# Minibinder design against a Curvibacter STAS/SEC14 domain-containing protein

Target sequence: MPYEIIREPQGIHKRFWGIVTAEEFLSSVGQFHSDPRFENIRYTINDFSETEAFTMGEGGILDTAAINIGATFVNPKYRILAVTVDPVIIGMARKYDQITQMPPILVFSTLAEAREWVQASA

Starting binder: MLTEKQRGKLIMRMQREYAEEVEEVLEEMREDGASEEEVEEVRREAKKILRKMLREAFEAIMEARKAER

The predicted pose of the binder on its target:
Amino acid sequence: MPYEIIREPQGIHKRFWGIVTAEEFLSSVGQFHSDPRFENIRYTINDFSETEAFTMGEGGILDTAAINIGATFVNPKYRILAVTVDPVIIGMARKYDQITQMPPILVFSTLAEAREWVQASA
Amino acid sequence: MLTEKQRGKLIMRMQREYAEEVEEVLEEMREDGASEEEVEEVRREAKKILRKMLREAFEAIMEARKAER
Repeated sequence: MPYEIIREPQGIHKRFWGIVTAEEFLSSVGQFHSDPRFENIRYTINDFSETEAFTMGEGGILDTAAINIGATFVNPKYRILAVTVDPVIIGMARKYDQITQMPPILVFSTLAEAREWVQASA
Repeated sequence: MLTEKQRGKLIMRMQREYAEEVEEVLEEMREDGASEEEVEEVRREAKKILRKMLREAFEAIMEARKAER
């Protein structure tokens, strides 16, 4: 699997590399749902900084939304972060936002910027 | 025989409607004089149910995607 899960005190850092499939990405969402801290995790960082390519069709975006949409009720402080400059990945995040109407995915160009947000939001 | 689009839409709607109905139930309890302790007990129970629904949705979606290969 071309991703790594790094568990942090208040969140999860998911590192992706190479060519990422919808199945691999959805598998990574399962790591959040199975985390015993699910109700208290403040964030997940979807770090695509070393990703060569990632795309999913509307079906994969809908499946992702279906898995996550109830998470706000269980964990109202939870935010989804993405680290990427890839317009394809950003486009998928915006489609997800349109579908879910949840607080939008926070997109950052670098991991350092995402880390600054996490610290400022503590 | 649900399509990807149909299953995503139905699962999202079910979870969203459940959360909305729970909030209505909690407000009705408050109007009827329930204490905040009583309201939070019901909220905790509702969260457990929704978390189970999320896990079941994840498993169902992953199984359906395997079958499509």

All structures and binding changes here are computed predictions, not measurements.

## 1. L50M

With L50M in the binder's second helix, computed binding goes up. Methionine covers the same target residues as leucine: G70, F73 and V74. Its longer, flexible chain may fit better over the helix surface that the glycine leaves open. This mutant becomes the incumbent, the best design so far and the base for further swaps.

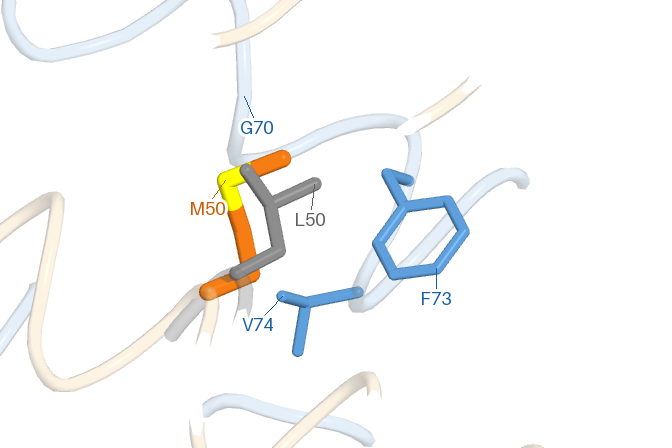
L50M beside target G70, F73 and V74, with the old side chain gray, the new one orange and target residues blue. Each close-up shows one of several predicted models, with close polar atoms joined by dashes; a bond that most other predictions lack is treated as absent in the text.

## 2. F58I

The swap F58I makes the modelled interaction much weaker. Binder F58 lies against target S27, G30 and I67, whereas I58 meets A65 and I69 because the binder adopts a different pose. A branched side chain may sit poorly where the flat ring rested, though the shift makes a local explanation uncertain. The incumbent stays.

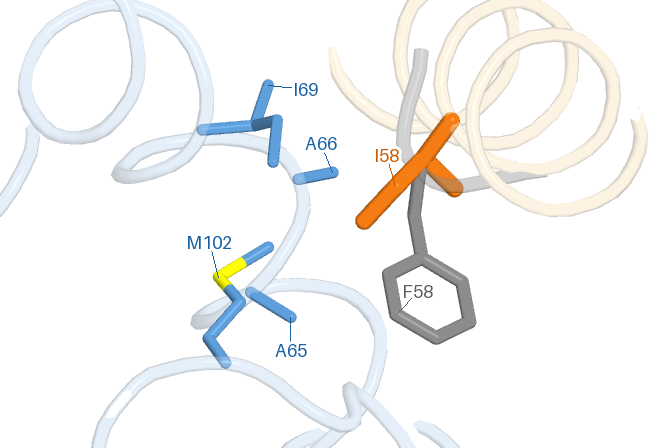
F58I near target A65, A66 and I69, with the old binder laid onto the new pose.

## 3. K5E, E23N, L54I, A60I

Together, K5E, E23N, L54I and A60I have a positive predicted effect. In the binder's second helix, I54 keeps target F38 and G70 and trades A71 for H33, while nearby I61 picks up target I67. Binder position 5 loses its salt bridge to target E58 but stays against L62. Binder position 23 still only grazes target F73, and position 60 makes no lasting contact.

Better nonpolar packing along the second helix may account for the gain, but no swap can be credited alone. All four carry forward.

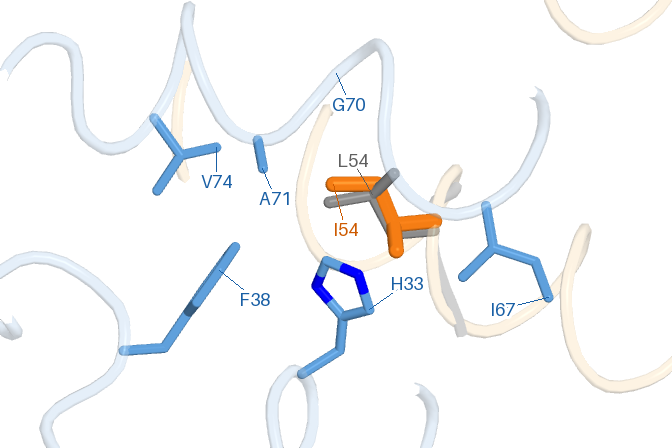
L54I among target H33, F38, G70 and A71.

## 4. R65Y

Computed binding goes down with R65Y. The arginine, late in the binder's second helix, forms salt bridges with target E23 and D63 and leans on L26. Tyrosine lies against target A22, E23 and L26 and hydrogen bonds to D63. In this background, the ring apparently does not make up for the lost charge pairing, and the swap is not kept.

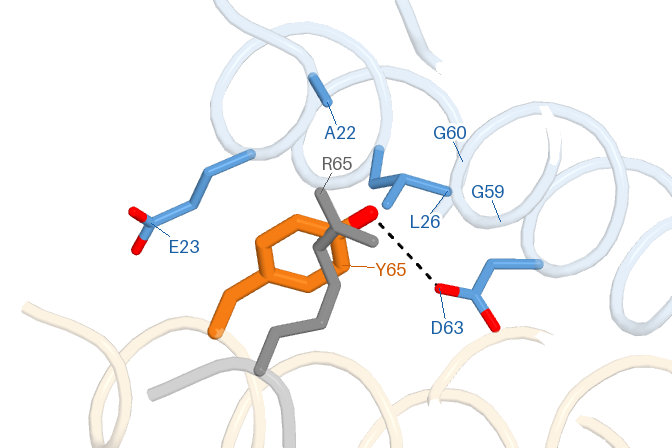
R65Y beside target A22, E23, L26 and D63.

## 5. Q15M, I54Y, R65N, R69K

The combination of Q15M, I54Y, R65N and R69K is predicted to be very harmful. Binder N65 gives up the arginine's salt bridges and scarcely reaches target L26 and D63. M15 stays against target I69 but cannot make glutamine's hydrogen bond to the G70 backbone. The bulkier Y54 trades target F38 for A71, while K69 preserves the salt bridge to target E23. The blame cannot be divided, and the incumbent holds.

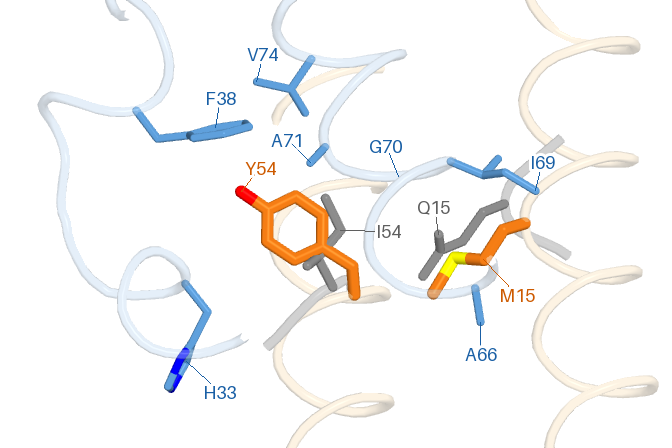
I54Y and Q15M near target H33, F38, I69, G70 and A71.

## 6. E5Y, R69N

Pairing E5Y with R69N weakens the modelled interaction. Binder Y5 touches target L62 just as glutamate does, so the ring finds no new partner. At the binder's tail, the short, neutral N69 loses the salt bridge to target E23. That loss is a plausible cause, although binder I54 also leaves target F38. Neither swap is kept.

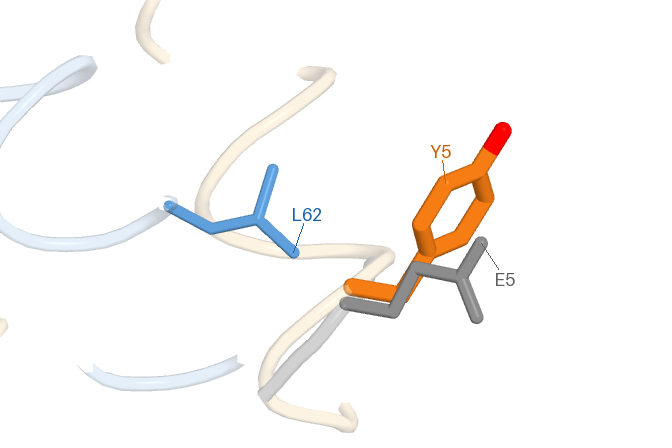
E5Y next to target L62.

## 7. Q15M, A46M, K47L, F58V

With Q15M, A46M, K47L and F58V, computed binding drops sharply. Binder M15 again lacks the hydrogen bond to target G70, and M46 loses alanine's contact with target F73 despite being larger. L47 keeps target V74 but brings a nonpolar chain up to the acidic E39. The smaller V58 retains target G30 and I67 but not S27. Several of these could contribute, and the mutant is set aside.

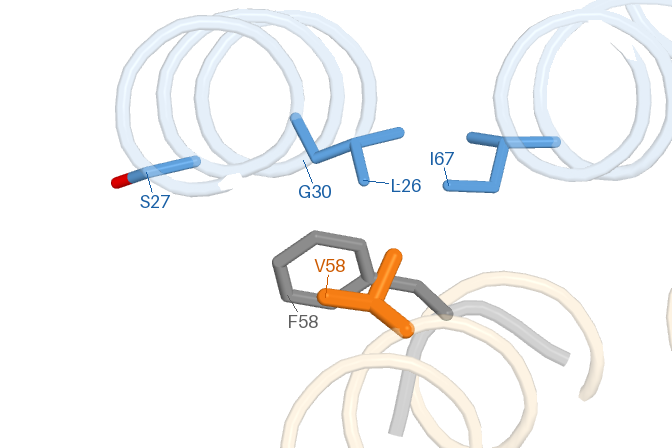
F58V facing target S27, G30 and I67.

## 8. I11L, R65Y

For I11L together with R65Y, the predicted effect is positive. Binder Y65 again exchanges salt bridges for contact with target A22, E23 and L26. In the first helix, I11 rests on target A66, whereas L11 only brushes D63 and A66. Binder Q15 gains target A66 and loses its hydrogen bond to G70.

R65Y alone lowers computed binding on this same incumbent, so I11L makes the difference. The contacts do not show why, though leucine may let the helices settle differently. Both swaps carry forward.

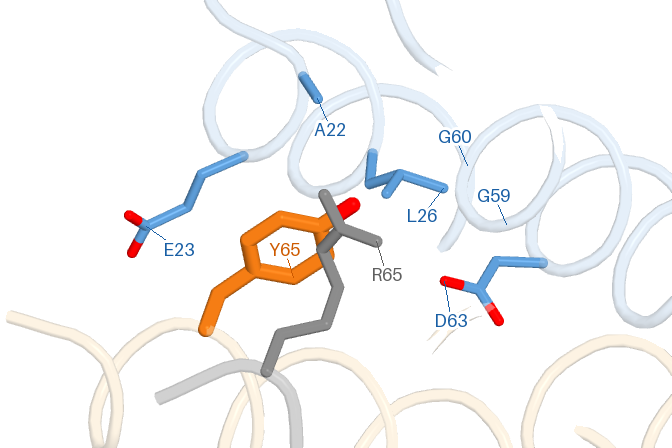
R65Y in the I11L background, beside target A22, E23, L26 and D63.

## 9. K9E, M12L, Q15L, F58H

The modelled interaction gets stronger with K9E, M12L, Q15L and F58H. Binder H58 remains over target G30 and adds hydrogen bonds to the backbone of L26 and G30, which phenylalanine cannot make. In the first helix, L12 keeps target A65, A66 and I69 but releases L62 and I99. L15 skims target A66, I67, I69 and G70, and E9 mostly withdraws from target L62. Binder K47 also gains a salt bridge to target E39.

The new polar contacts may help, but the gain belongs to the group, which forms the new incumbent.

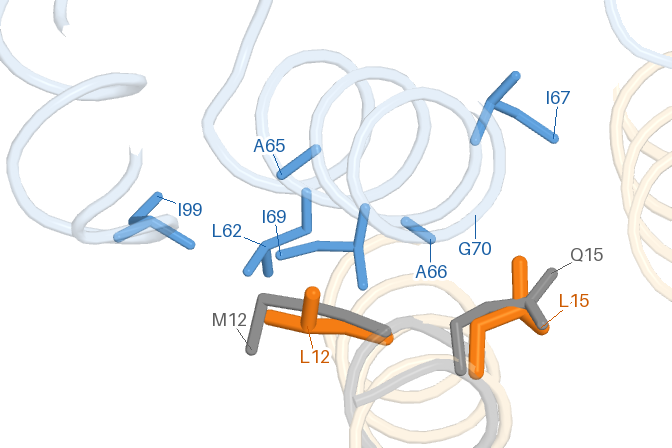
M12L and Q15L along target A65, A66, I69 and G70.

## 10. Y65D

Y65D is predicted to be harmful. The binder's tyrosine spans target A22, E23 and L26, while aspartate reaches only E23. The swap removes nonpolar contact and places a negative charge beside an acidic residue, either of which could explain the decline. Y65 stays.

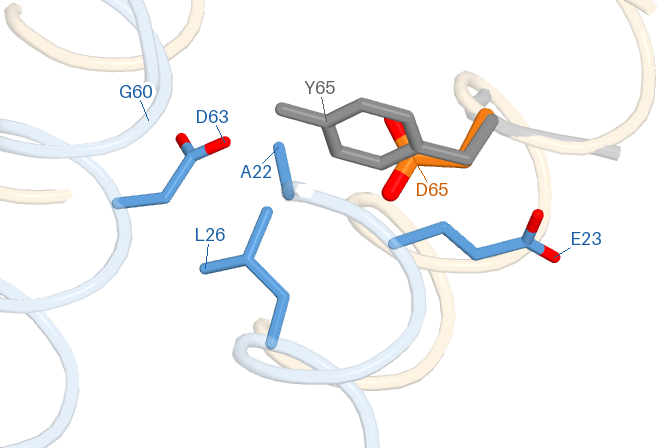
Y65D near target A22, E23 and L26.

## 11. N23H

N23H leaves computed binding about where it was. In the binder's first helix, histidine makes fuller contact with target F73 than asparagine does. Binder A19, V22, A46 and M50 already surround that ring, so another partner may add little. The incumbent keeps N23.

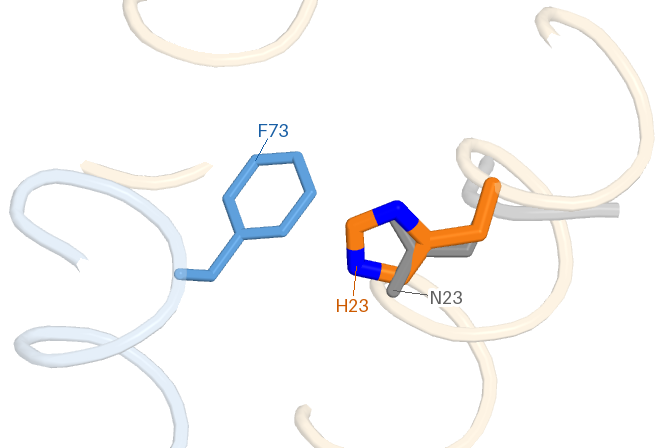
N23H beside target F73.

## 12. E9L, R55K

The pair E9L and R55K is predicted to be harmless, with no clear benefit. Binder L9 firms up a faint contact with target L62, and K55 does the same with S34 in a target loop. These positions seem peripheral, and neither swap is adopted.

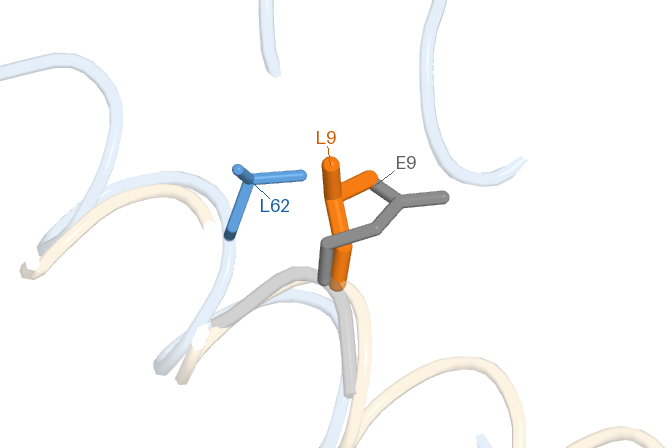
E9L next to target L62.

## 13. H58K

After H58K, the modelled interaction is essentially unchanged. The binder's hydrogen bonds move from the backbone of target L26 and G30 to that of S27 and V29, and lysine lies along S27. This stretch of helix seems to accept more than one polar arrangement. H58 remains.

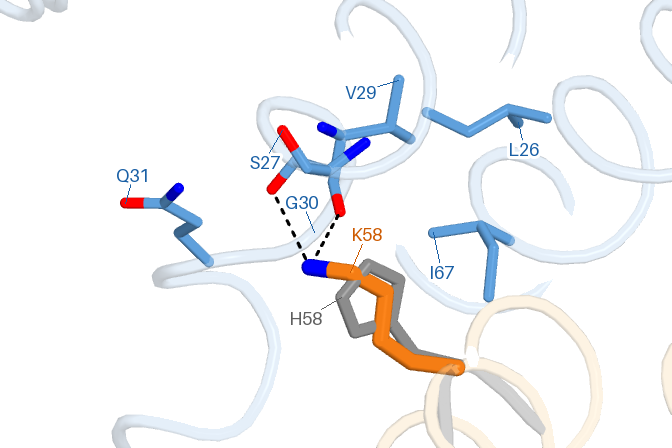
H58K against target L26, S27, V29 and G30.

## 14. M50L, H58F

Restoring two starting residues, through M50L and H58F, has a strongly negative predicted effect. Binder L50 keeps target F73 but slips from G70 and V74 toward I69. F58 touches target S27 and G30 without the backbone hydrogen bonds, and binder R16 loses its bond to target I99. The result agrees with the earlier preference for methionine, though the two reversions cannot be separated. The incumbent stands.

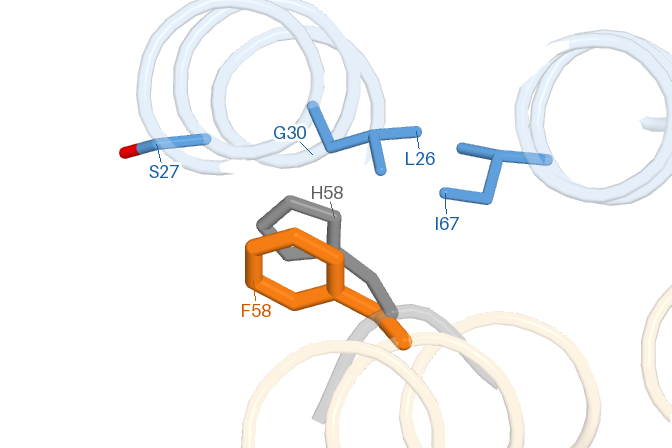
H58F by target L26, S27 and G30.

## 15. H58Q

The predicted effect of H58Q is neutral. Glutamine stays over target G30 and keeps the hydrogen bond to the L26 backbone, losing the one to G30. A ring therefore seems unnecessary at this binder position. The incumbent is unchanged.

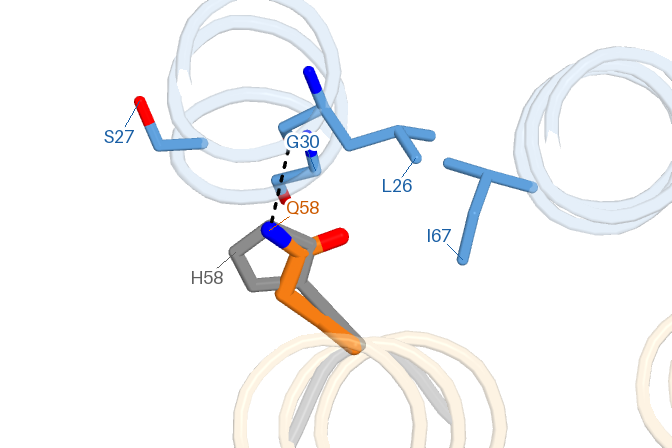
H58Q beside target L26 and G30.

## 16. R7G, K47Q, I54Q, I61E

Computed binding falls steeply with R7G, K47Q, I54Q and I61E. Binder G7 loses the salt bridge to target D63, and Q47 replaces the one to E39 with a backbone hydrogen bond. Q54 leaves target I67 and G70 and bonds to the A66 backbone. E61 gives up isoleucine's close fit against target L26, D63 and I67, bringing its charge near D63. Binder M50 also loses target G70 and V74.

The new hydrogen bonds apparently cannot replace the lost packing and charge pairs. None of the swaps is kept.

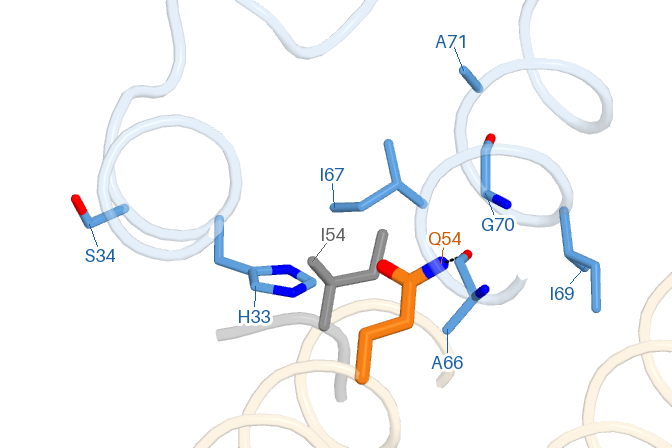
I54Q among target H33, A66, I67 and G70.

## 17. I54L, H58D

Combining I54L and H58D makes little difference to computed binding. Binder L54 keeps target H33, I67 and G70 and adds S34. D58 stays over target G30 without histidine's backbone hydrogen bonds. Those bonds may be dispensable, unless the leucine offsets their loss. The incumbent stays.

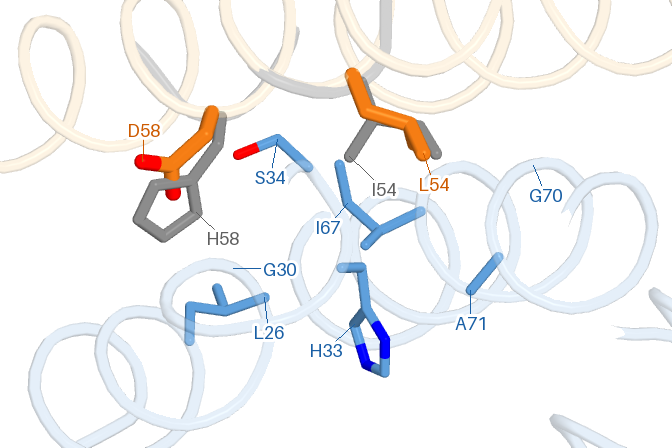
I54L and H58D near target G30, H33, S34, I67 and G70.

## The best design

Mutant 9 is the best overall, with a confidently modelled interface and much stronger predicted binding than the start. It carries K5E, K9E, I11L, M12L, Q15L, E23N, L50M, L54I, F58H, A60I and R65Y.

Final binder: MLTEEQRGELLLRMLREYAEEVNEVLEEMREDGASEEEVEEVRREAKKIMRKMIREAHEIIMEAYKAER

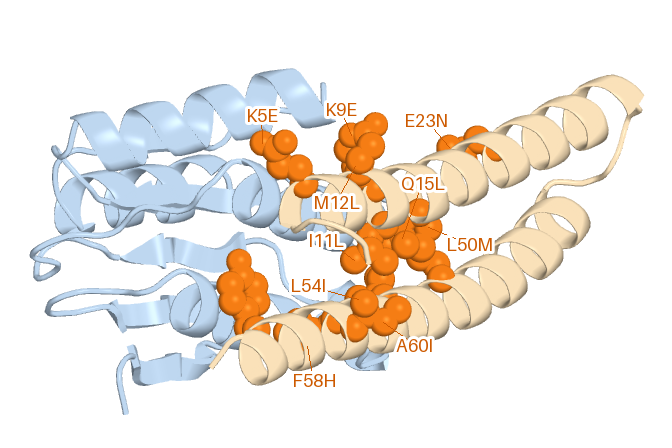
The final complex, with the target pale blue, the binder pale orange and side chains that differ from the start as orange spheres.

## What this target wants

The predictions favor nonpolar cover along the target helix running from A65 to V74. Methionine at binder position 50, over target G70, F73 and V74, is the only gain from a lone swap. Isoleucine or leucine suits binder position 54, while I61 bridges target L26 and I67. From the first helix, binder L12 covers target A65, A66 and I69, with A19 and V22 against F73.

Over target G30, binder position 58 does about equally well with histidine, lysine or glutamine, and with aspartate alongside L54. At binder position 65, the predictions favor arginine over tyrosine when position 11 is isoleucine, but the L11 and Y65 pair does better still. They also favor keeping positive charges facing the target's acids: binder R7 at D63, K47 and R51 at E39, and R69 at E23.

The predictions argue against isoleucine at binder position 58 and aspartate at 65. Valine at 58, tyrosine or glutamine at 54, and glutamate at 61 are also suspect, though each appears only among other swaps. Extra contact from binder positions 9, 23 and 55 brings no clear predicted gain.